The binder covered a largely acidic surface on an archease domain-containing protein from a Candidatus Rokubacteria bacterium, where a helix bearing glutamates, a tyrosine and an isoleucine lay beside a charged strand and a loop. The structures and binding effects described here, however plausible, were computed rather than measured.

Target sequence: MTDGDAGWAPLGSAAGVRAWGPTRASALAQAAQGVLALVVKPEQVAEREHREVRAQGQSPEQLLFNWITECLYVHEIEGFAVHRVEVDACSATVVHGVLYGEELDTGRHRLGTSVKAATMDHLSVAERDGRHELRIGVKA

Starting minibinder, 65 residues: RILELIDALMENPAATPEEMEAIAEEYGAEEQDPQVVRRLERLFRQIPDPGKRLKILRRLREHLQ

This is the structural model for those sequences.
Amino acid sequence: MTDGDAGWAPLGSAAGVRAWGPTRASALAQAAQGVLALVVKPEQVAEREHREVRAQGQSPEQLLFNWITECLYVHEIEGFAVHRVEVDACSATVVHGVLYGEELDTGRHRLGTSVKAATMDHLSVAERDGRHELRIGVKA
Amino acid sequence: RILELIDALMENPAATPEEMEAIAEEYGAEEQDPQVVRRLERLFRQIPDPGKRLKILRRLREHLQ
Repeated sequence: MTDGDAGWAPLGSAAGVRAWGPTRASALAQAAQGVLALVVKPEQVAEREHREVRAQGQSPEQLLFNWITECLYVHEIEGFAVHRVEVDACSATVVHGVLYGEELDTGRHRLGTSVKAATMDHLSVAERDGRHELRIGVKA
Repeated sequence: RILELIDALMENPAATPEEMEAIAEEYGAEEQDPQVVRRLERLFRQIPDPGKRLKILRRLREHLQ
């Protein structure tokens, strides 16, 4: 496991993602990156604008859930397509991130899986040997 | 109370972020649903166009029903 080794992948057997990174911030960014990539291919999205997103939680699991929920809100309710996600600060109970992208354009952005919400299914937060590992399910 | 706040903002979509915060305080919205207030603050701070604000407010109102 090396510094900068962050990524995400689909859960496989269920709708959702697993994400990892050498820091909580990088793992949280990858979790949002993965969930939003299920909805629209980031390669089709330009970085024209950004949206700042903040979430809070009383546990690591609640924080992850609330973070993904707010990212999906920006996509669904604010109509914002996301190219890249950064988490620029986090604590045990707070996440500050930035979503880089552009206004959603159904003529240019090919929508993937219909994701409306995060779920408590498959929700987990763990740290092993300096690697943060996250899982979260989603539903239509 | 939250739906009433959203309705009030839909009638004044050109409000400044400071005016939005004052209206939200008048409705006691922070105590009822602090997350929705955070979403409205983000909307008015980050999206200056009243037409876009109105569209988003309608979708948020529908989402909360």

From the binder's third helix, Gln35, Arg39 and Arg42 converged on target Glu70, while Gln46 and the adjoining loop residue Ile47 met the target strand. From the fourth helix, Lys52 paired with target Glu103, and Ile56, Arg59, Leu60 and His63 lined the target helix. Each mutant was compared with the baseline, the best design up to that point.

Binding was modelled for Arg42Tyr/Ile47Met/Ile56Met/Arg59Lys, and the result was a large loss relative to the starting design. Arg42 had formed salt bridges with target Glu70 and Glu78, which a neutral tyrosine could not replace. The isoleucines had rested against target Arg51 and Glu78, and Arg59 had hydrogen-bonded to the backbone of target Glu76. The mutant could not be placed reliably, so its new contacts were unknown.

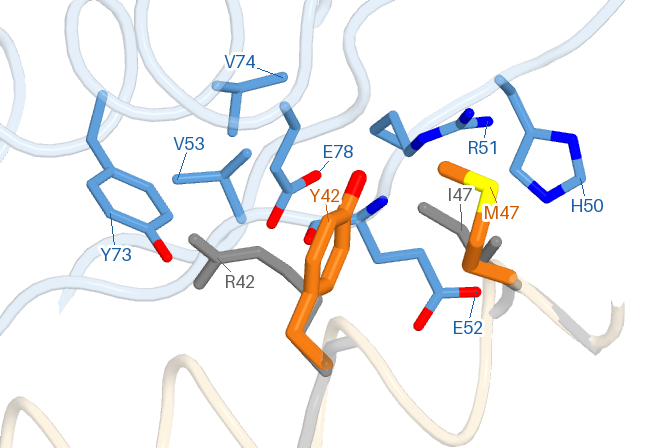
Arg42Tyr/Ile47Met overlaid on the baseline pose, with old side chains gray, new ones orange, and target residues, including Arg51, Tyr73 and Glu78, blue. Dashes in these pictures mark polar contacts in a single prediction; the text goes by what most predictions agree on, which may be fewer bonds.

With Gln46Met/Arg59Tyr/Leu60Val, recognition of the target was predicted to deteriorate sharply. Gln46 had hydrogen-bonded to the backbone of target Glu52, Arg59 had lain against target Ile77, and Leu60 against target Tyr73. No dependable complex emerged, possibly because methionine lacked the amide, tyrosine the charge and valine the reach of the original residues.

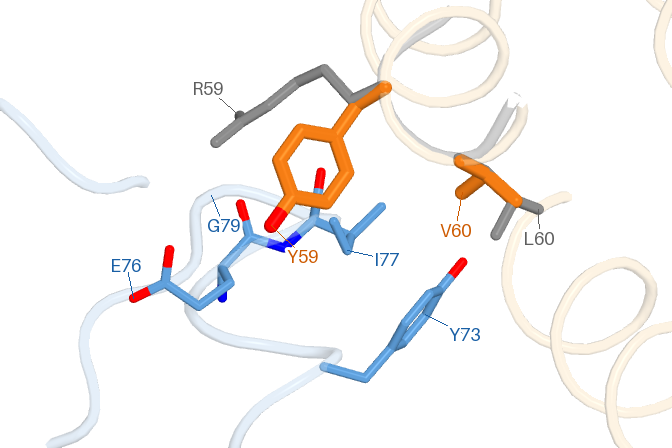
Arg59Tyr/Leu60Val overlaid on the baseline pose, near target Tyr73, Glu76 and Ile77.

Applied to the baseline, Met10Glu/Ile47Val/Lys52Arg favored predicted binding. Where Lys52 had paired only with target Glu103, Arg52 bridged target Glu49 and Glu103 and lay against the latter. Its broad guanidinium group plausibly gained enough from these carboxylates to offset the nearby positive charge of target Arg51, although the edit was not tested alone. Val47 only grazed target Arg51, position 10 made no lasting contact, and Gln35 lost its packing against target Glu70 while keeping its hydrogen bond. All three edits were carried forward.

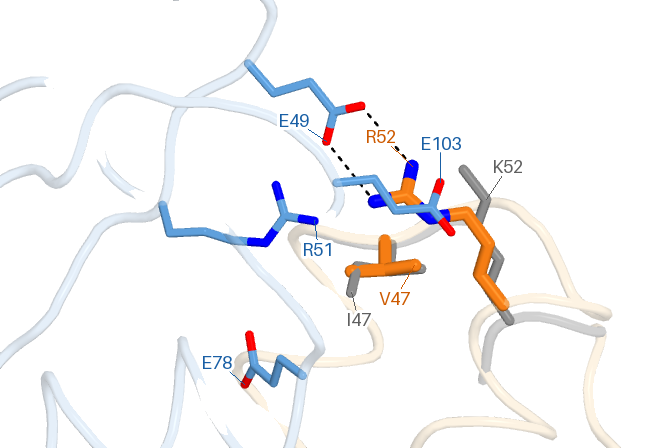
Lys52Arg/Ile47Val beside target Glu49, Arg51, Glu78 and Glu103.

For Arg42His/Ile56Tyr/Leu60Asp, computed binding fell far below the new baseline. Ile56 had nestled against target Ile77 and Glu78, and Leu60 against target Tyr73, but the mutant had no trustworthy placement. A short, mostly neutral histidine probably could not sustain the Arg42 salt bridges, and aspartate brought negative charge toward an already acidic surface.

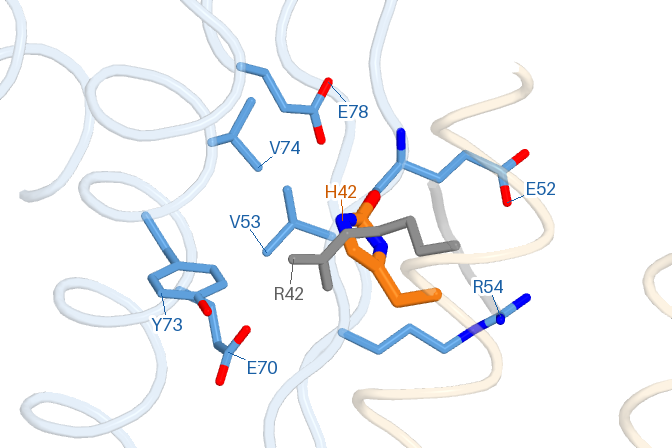
Arg42His with target Glu70, Tyr73, Val74 and Glu78.

After Glu11Ala/Glu18Ala/Arg58Gln, recognition was expected to continue essentially unaltered. None of these positions touched the target steadily before or after, which may explain why their charges were dispensable. The edits were not kept.

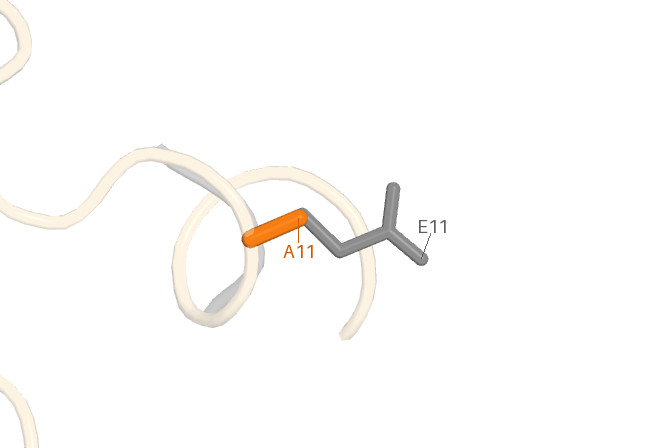
Glu11Ala, with no target residue close enough to draw.

Gln35Ser/Gln46Phe/Arg52Tyr strongly disfavored modelled binding. It removed the amides that had hydrogen-bonded to target Glu70 and the target strand, together with the charge that had joined target Glu49 and Glu103. No credible binding geometry remained, suggesting that a short serine and aromatic rings were poor substitutes for this set of polar contacts.

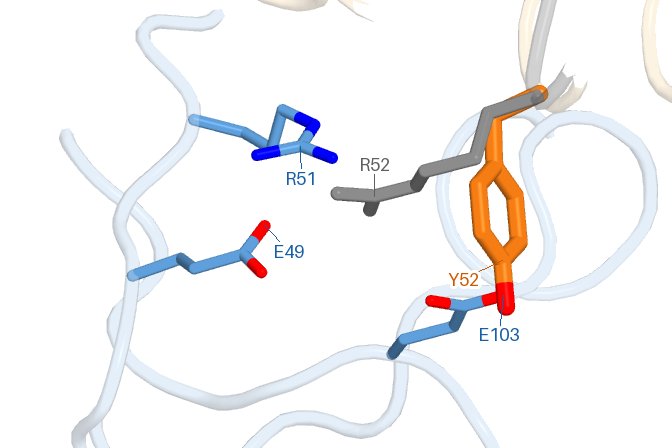
Arg52Tyr overlaid on the baseline pose, near target Glu49, Arg51 and Glu103.

When Glu18Ala/Glu25Arg/Gln32Asp was examined, the predicted result was approximate parity with the baseline. Neither the old nor the new side chains engaged the target persistently. Elsewhere, Arg59 ceased to rest on target Ile77, at no evident cost, and the baseline was retained.

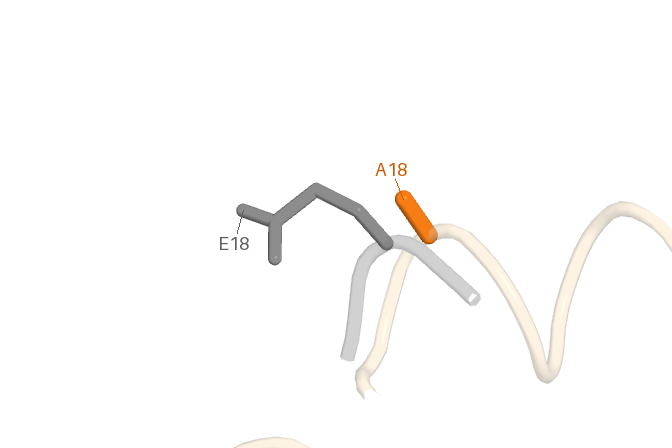
Glu18Ala, with no target residue within drawing distance.

Under Gln35Lys/Gln46Gly/Arg59Asn, computed recognition deteriorated greatly. Lys35 merely brushed target Glu70, where glutamine had made a hydrogen bond, so a complementary charge did not ensure a salt bridge. Gly46 gave up the hydrogen bond to target Glu52 and most of the packing on the strand, and may also have loosened its own helix. Asn59 preserved both the packing and the backbone hydrogen bond that Arg59 by then made with target Ile77, although Ile56 lost touch with that residue. The contacts thus pointed more toward positions 35 and 46 than toward 59.

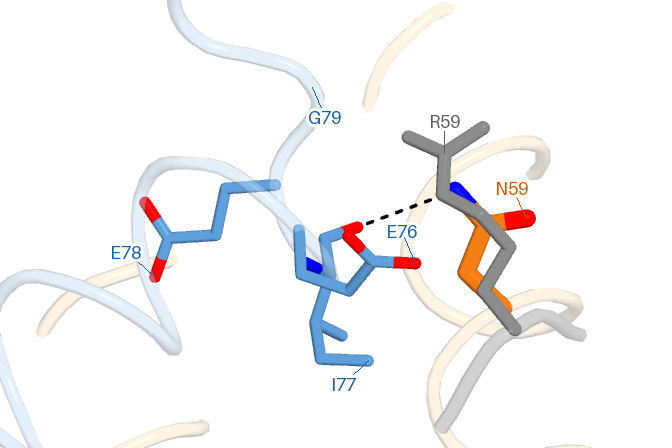
Arg59Asn beside target Glu76, Ile77, Glu78 and Gly79.

Introduced into the baseline, Arg42Lys/Gln46Asn/Leu60Ile/His63Ala heavily disfavored predicted binding. The first three edits conserved chemical class but altered length or branching at contacts with target Glu70 and Glu78, the target strand, and target Tyr73, respectively. Alanine removed the ring that had leaned on target Ile77. The complex was left undefined, perhaps because fit depended on shape as well as chemical class.

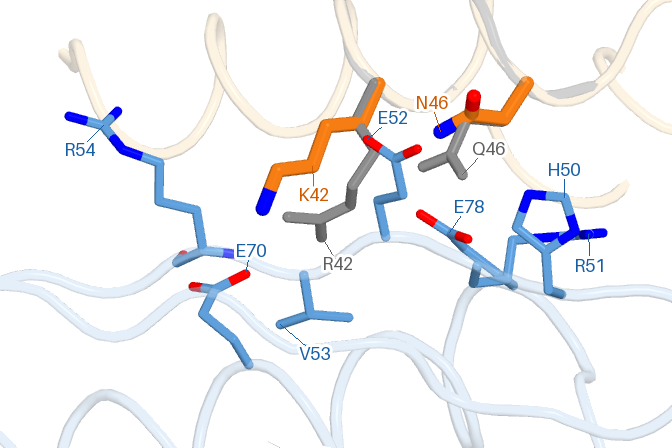
Arg42Lys/Gln46Asn overlaid on the baseline pose, near target Arg51, Glu52, Glu70 and Glu78.

Binding was computed for Arg39Glu/Arg42Gln/Gln46Leu/Arg59Lys, and the result was a severe loss. Arg39 and Arg42 had both paired with target Glu70, and exchanging them for an acid and a neutral amide probably turned attraction into repulsion. Leucine also lacked the side-chain hydrogen bonding of Gln46. No new contacts could be assigned with confidence.

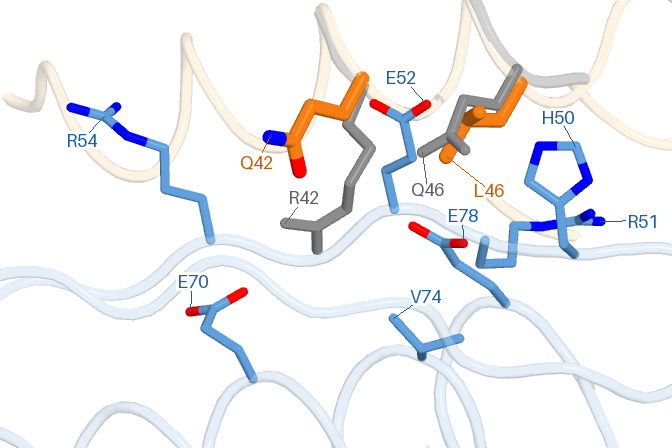
Gln46Leu/Arg42Gln overlaid on the baseline pose, near target Arg51, Glu52, Glu70 and Glu78.

With Leu3Phe/Ile23Leu/Gln32Asp/Val36Thr, recognition was predicted to improve. None of these residues, old or new, held a steady contact with the target, so the contacts did not explain the gain. An effect on the binder's own helical packing was conceivable, but no single edit could be credited. All four entered the baseline.

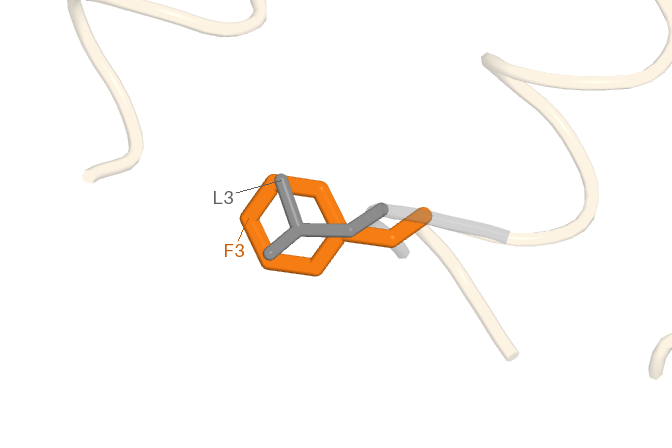
Leu3Phe, with no target residue near enough to appear.

Applied to this baseline, Arg42Ala/Gln46Leu/Val47Ile strongly disfavored computed binding, and no reliable arrangement was found. Val47Ile merely restored the starting residue beside target Arg51. The likelier causes were the removal of the Arg42 salt bridges and of the Gln46 hydrogen bond, neither of which a hydrocarbon side chain could supply.

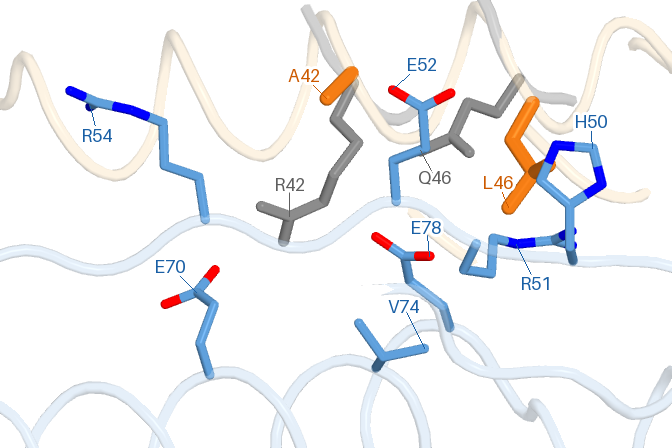
Arg42Ala/Gln46Leu overlaid on the baseline pose, near target Arg51, Glu52, Glu70 and Glu78.

For Arg39Lys/Arg42Lys/Arg52Ala/Leu60Asn, the modelled result was a large loss of binding. The arginines had engaged target Glu70, Glu78, Glu49 and Glu103, whereas the mutant's position was uncertain. Lysine kept the charge without arginine's flat array of hydrogen-bond donors, but the missing charge at 52, or a polar residue facing target Tyr73, could equally have been responsible.

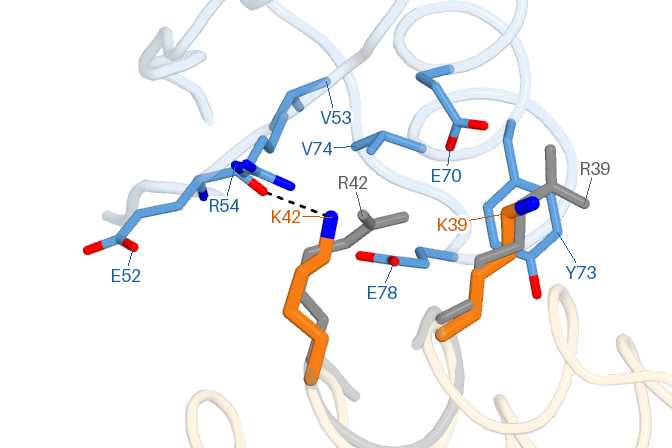
Arg42Lys/Arg39Lys with target Glu70, Tyr73 and Glu78.

Once Gln35Asn/Arg39Gln/Val47Ile/His63Ser was made, predicted recognition deteriorated steeply. Arg39 had paired with target Glu70 while lying against target Tyr73. Neutralizing it and shortening Gln35 probably weakened the hold on that glutamate, and serine offered target Ile77 less surface than histidine had. The mutant's placement was too doubtful to confirm this.

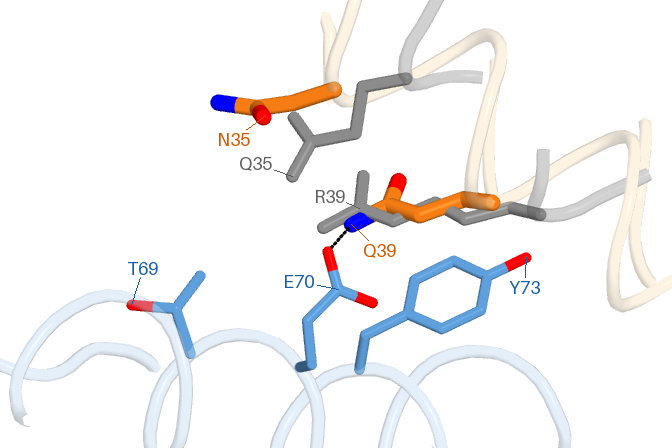
Arg39Gln/Gln35Asn beside target Thr69, Glu70 and Tyr73.

Arg39Glu/Arg42Val/Arg59Glu/Leu60Met greatly disfavored modelled binding and yielded no convincing complex. Arginines that had faced target Glu70, Ile77 and Glu78 gave way to acids and a valine, making repulsion from the acidic target helix a reasonable explanation.

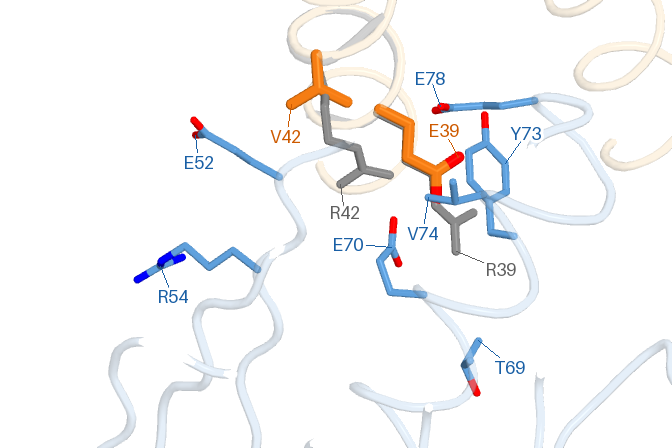
Arg42Val/Arg39Glu overlaid on the baseline pose, near target Glu70, Tyr73 and Glu78.

Binding was examined for Arg38Gln/Arg59Trp/His63Tyr, and the prediction was a large loss. Trp59 still lay against target Ile77 but lacked arginine's hydrogen bond to its backbone. Tyr63 kept the contact with target Ile77 and added target Tyr73, while Gln38 skimmed target Arg54, where Arg38 had made no steady contact. The added aromatic contact apparently did not repay the loss of a hydrogen bond and of positive charge.

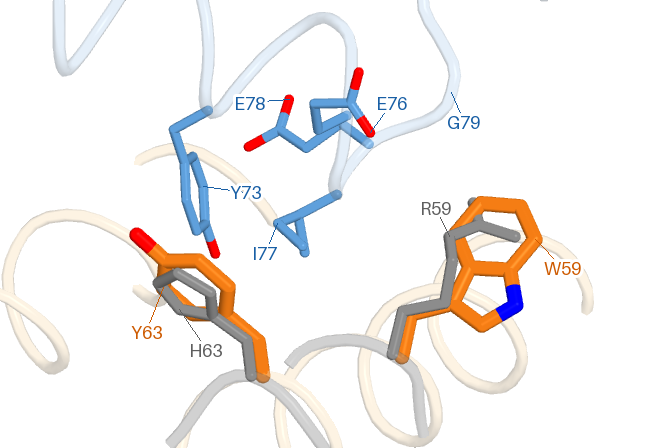
Arg59Trp/His63Tyr beside target Tyr73, Glu76 and Ile77.

The best design overall therefore combined Met10Glu/Ile47Val/Lys52Arg with Leu3Phe/Ile23Leu/Gln32Asp/Val36Thr. It was predicted to bind far better than the starting design, through a confidently modelled interface.

Final sequence: RIFELIDALEENPAATPEEMEALAEEYGAEEDDPQTVRRLERLFRQVPDPGRRLKILRRLREHLQ

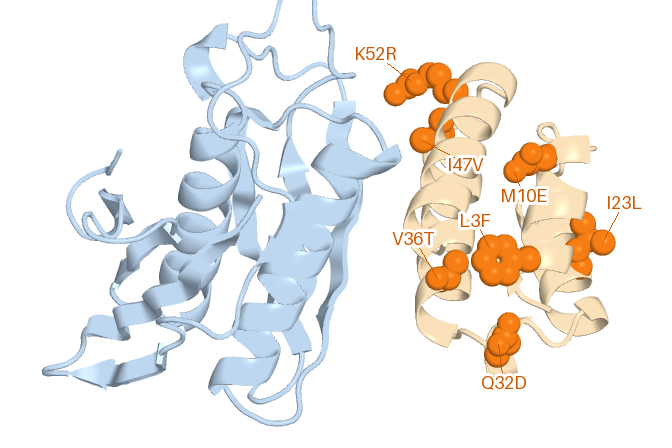
The final complex, with the target pale blue, the binder pale orange, and side chains that differ from the start as orange spheres.

The predictions favored a binder that met this target's glutamates with arginines: Arg39 and Arg42 at target Glu70, Arg42 also at target Glu78, and Arg52 between target Glu49 and Glu103. They favored glutamines at 35 and 46 for hydrogen bonds to target Glu70 and the backbone of target Glu52, and Arg59 for the backbone of target Ile77. Ile56, Leu60 and His63 supplied the packing around target Tyr73 and Ile77. Because edits always came in groups, these individual roles remained inferences. The changes to avoid, on this evidence, were acids on the binding face, removal of its arginines, and simultaneous shortening or enlargement of its contact residues, even by conservative substitution. Positions without steady target contact tolerated change far better and offered room for predicted improvement.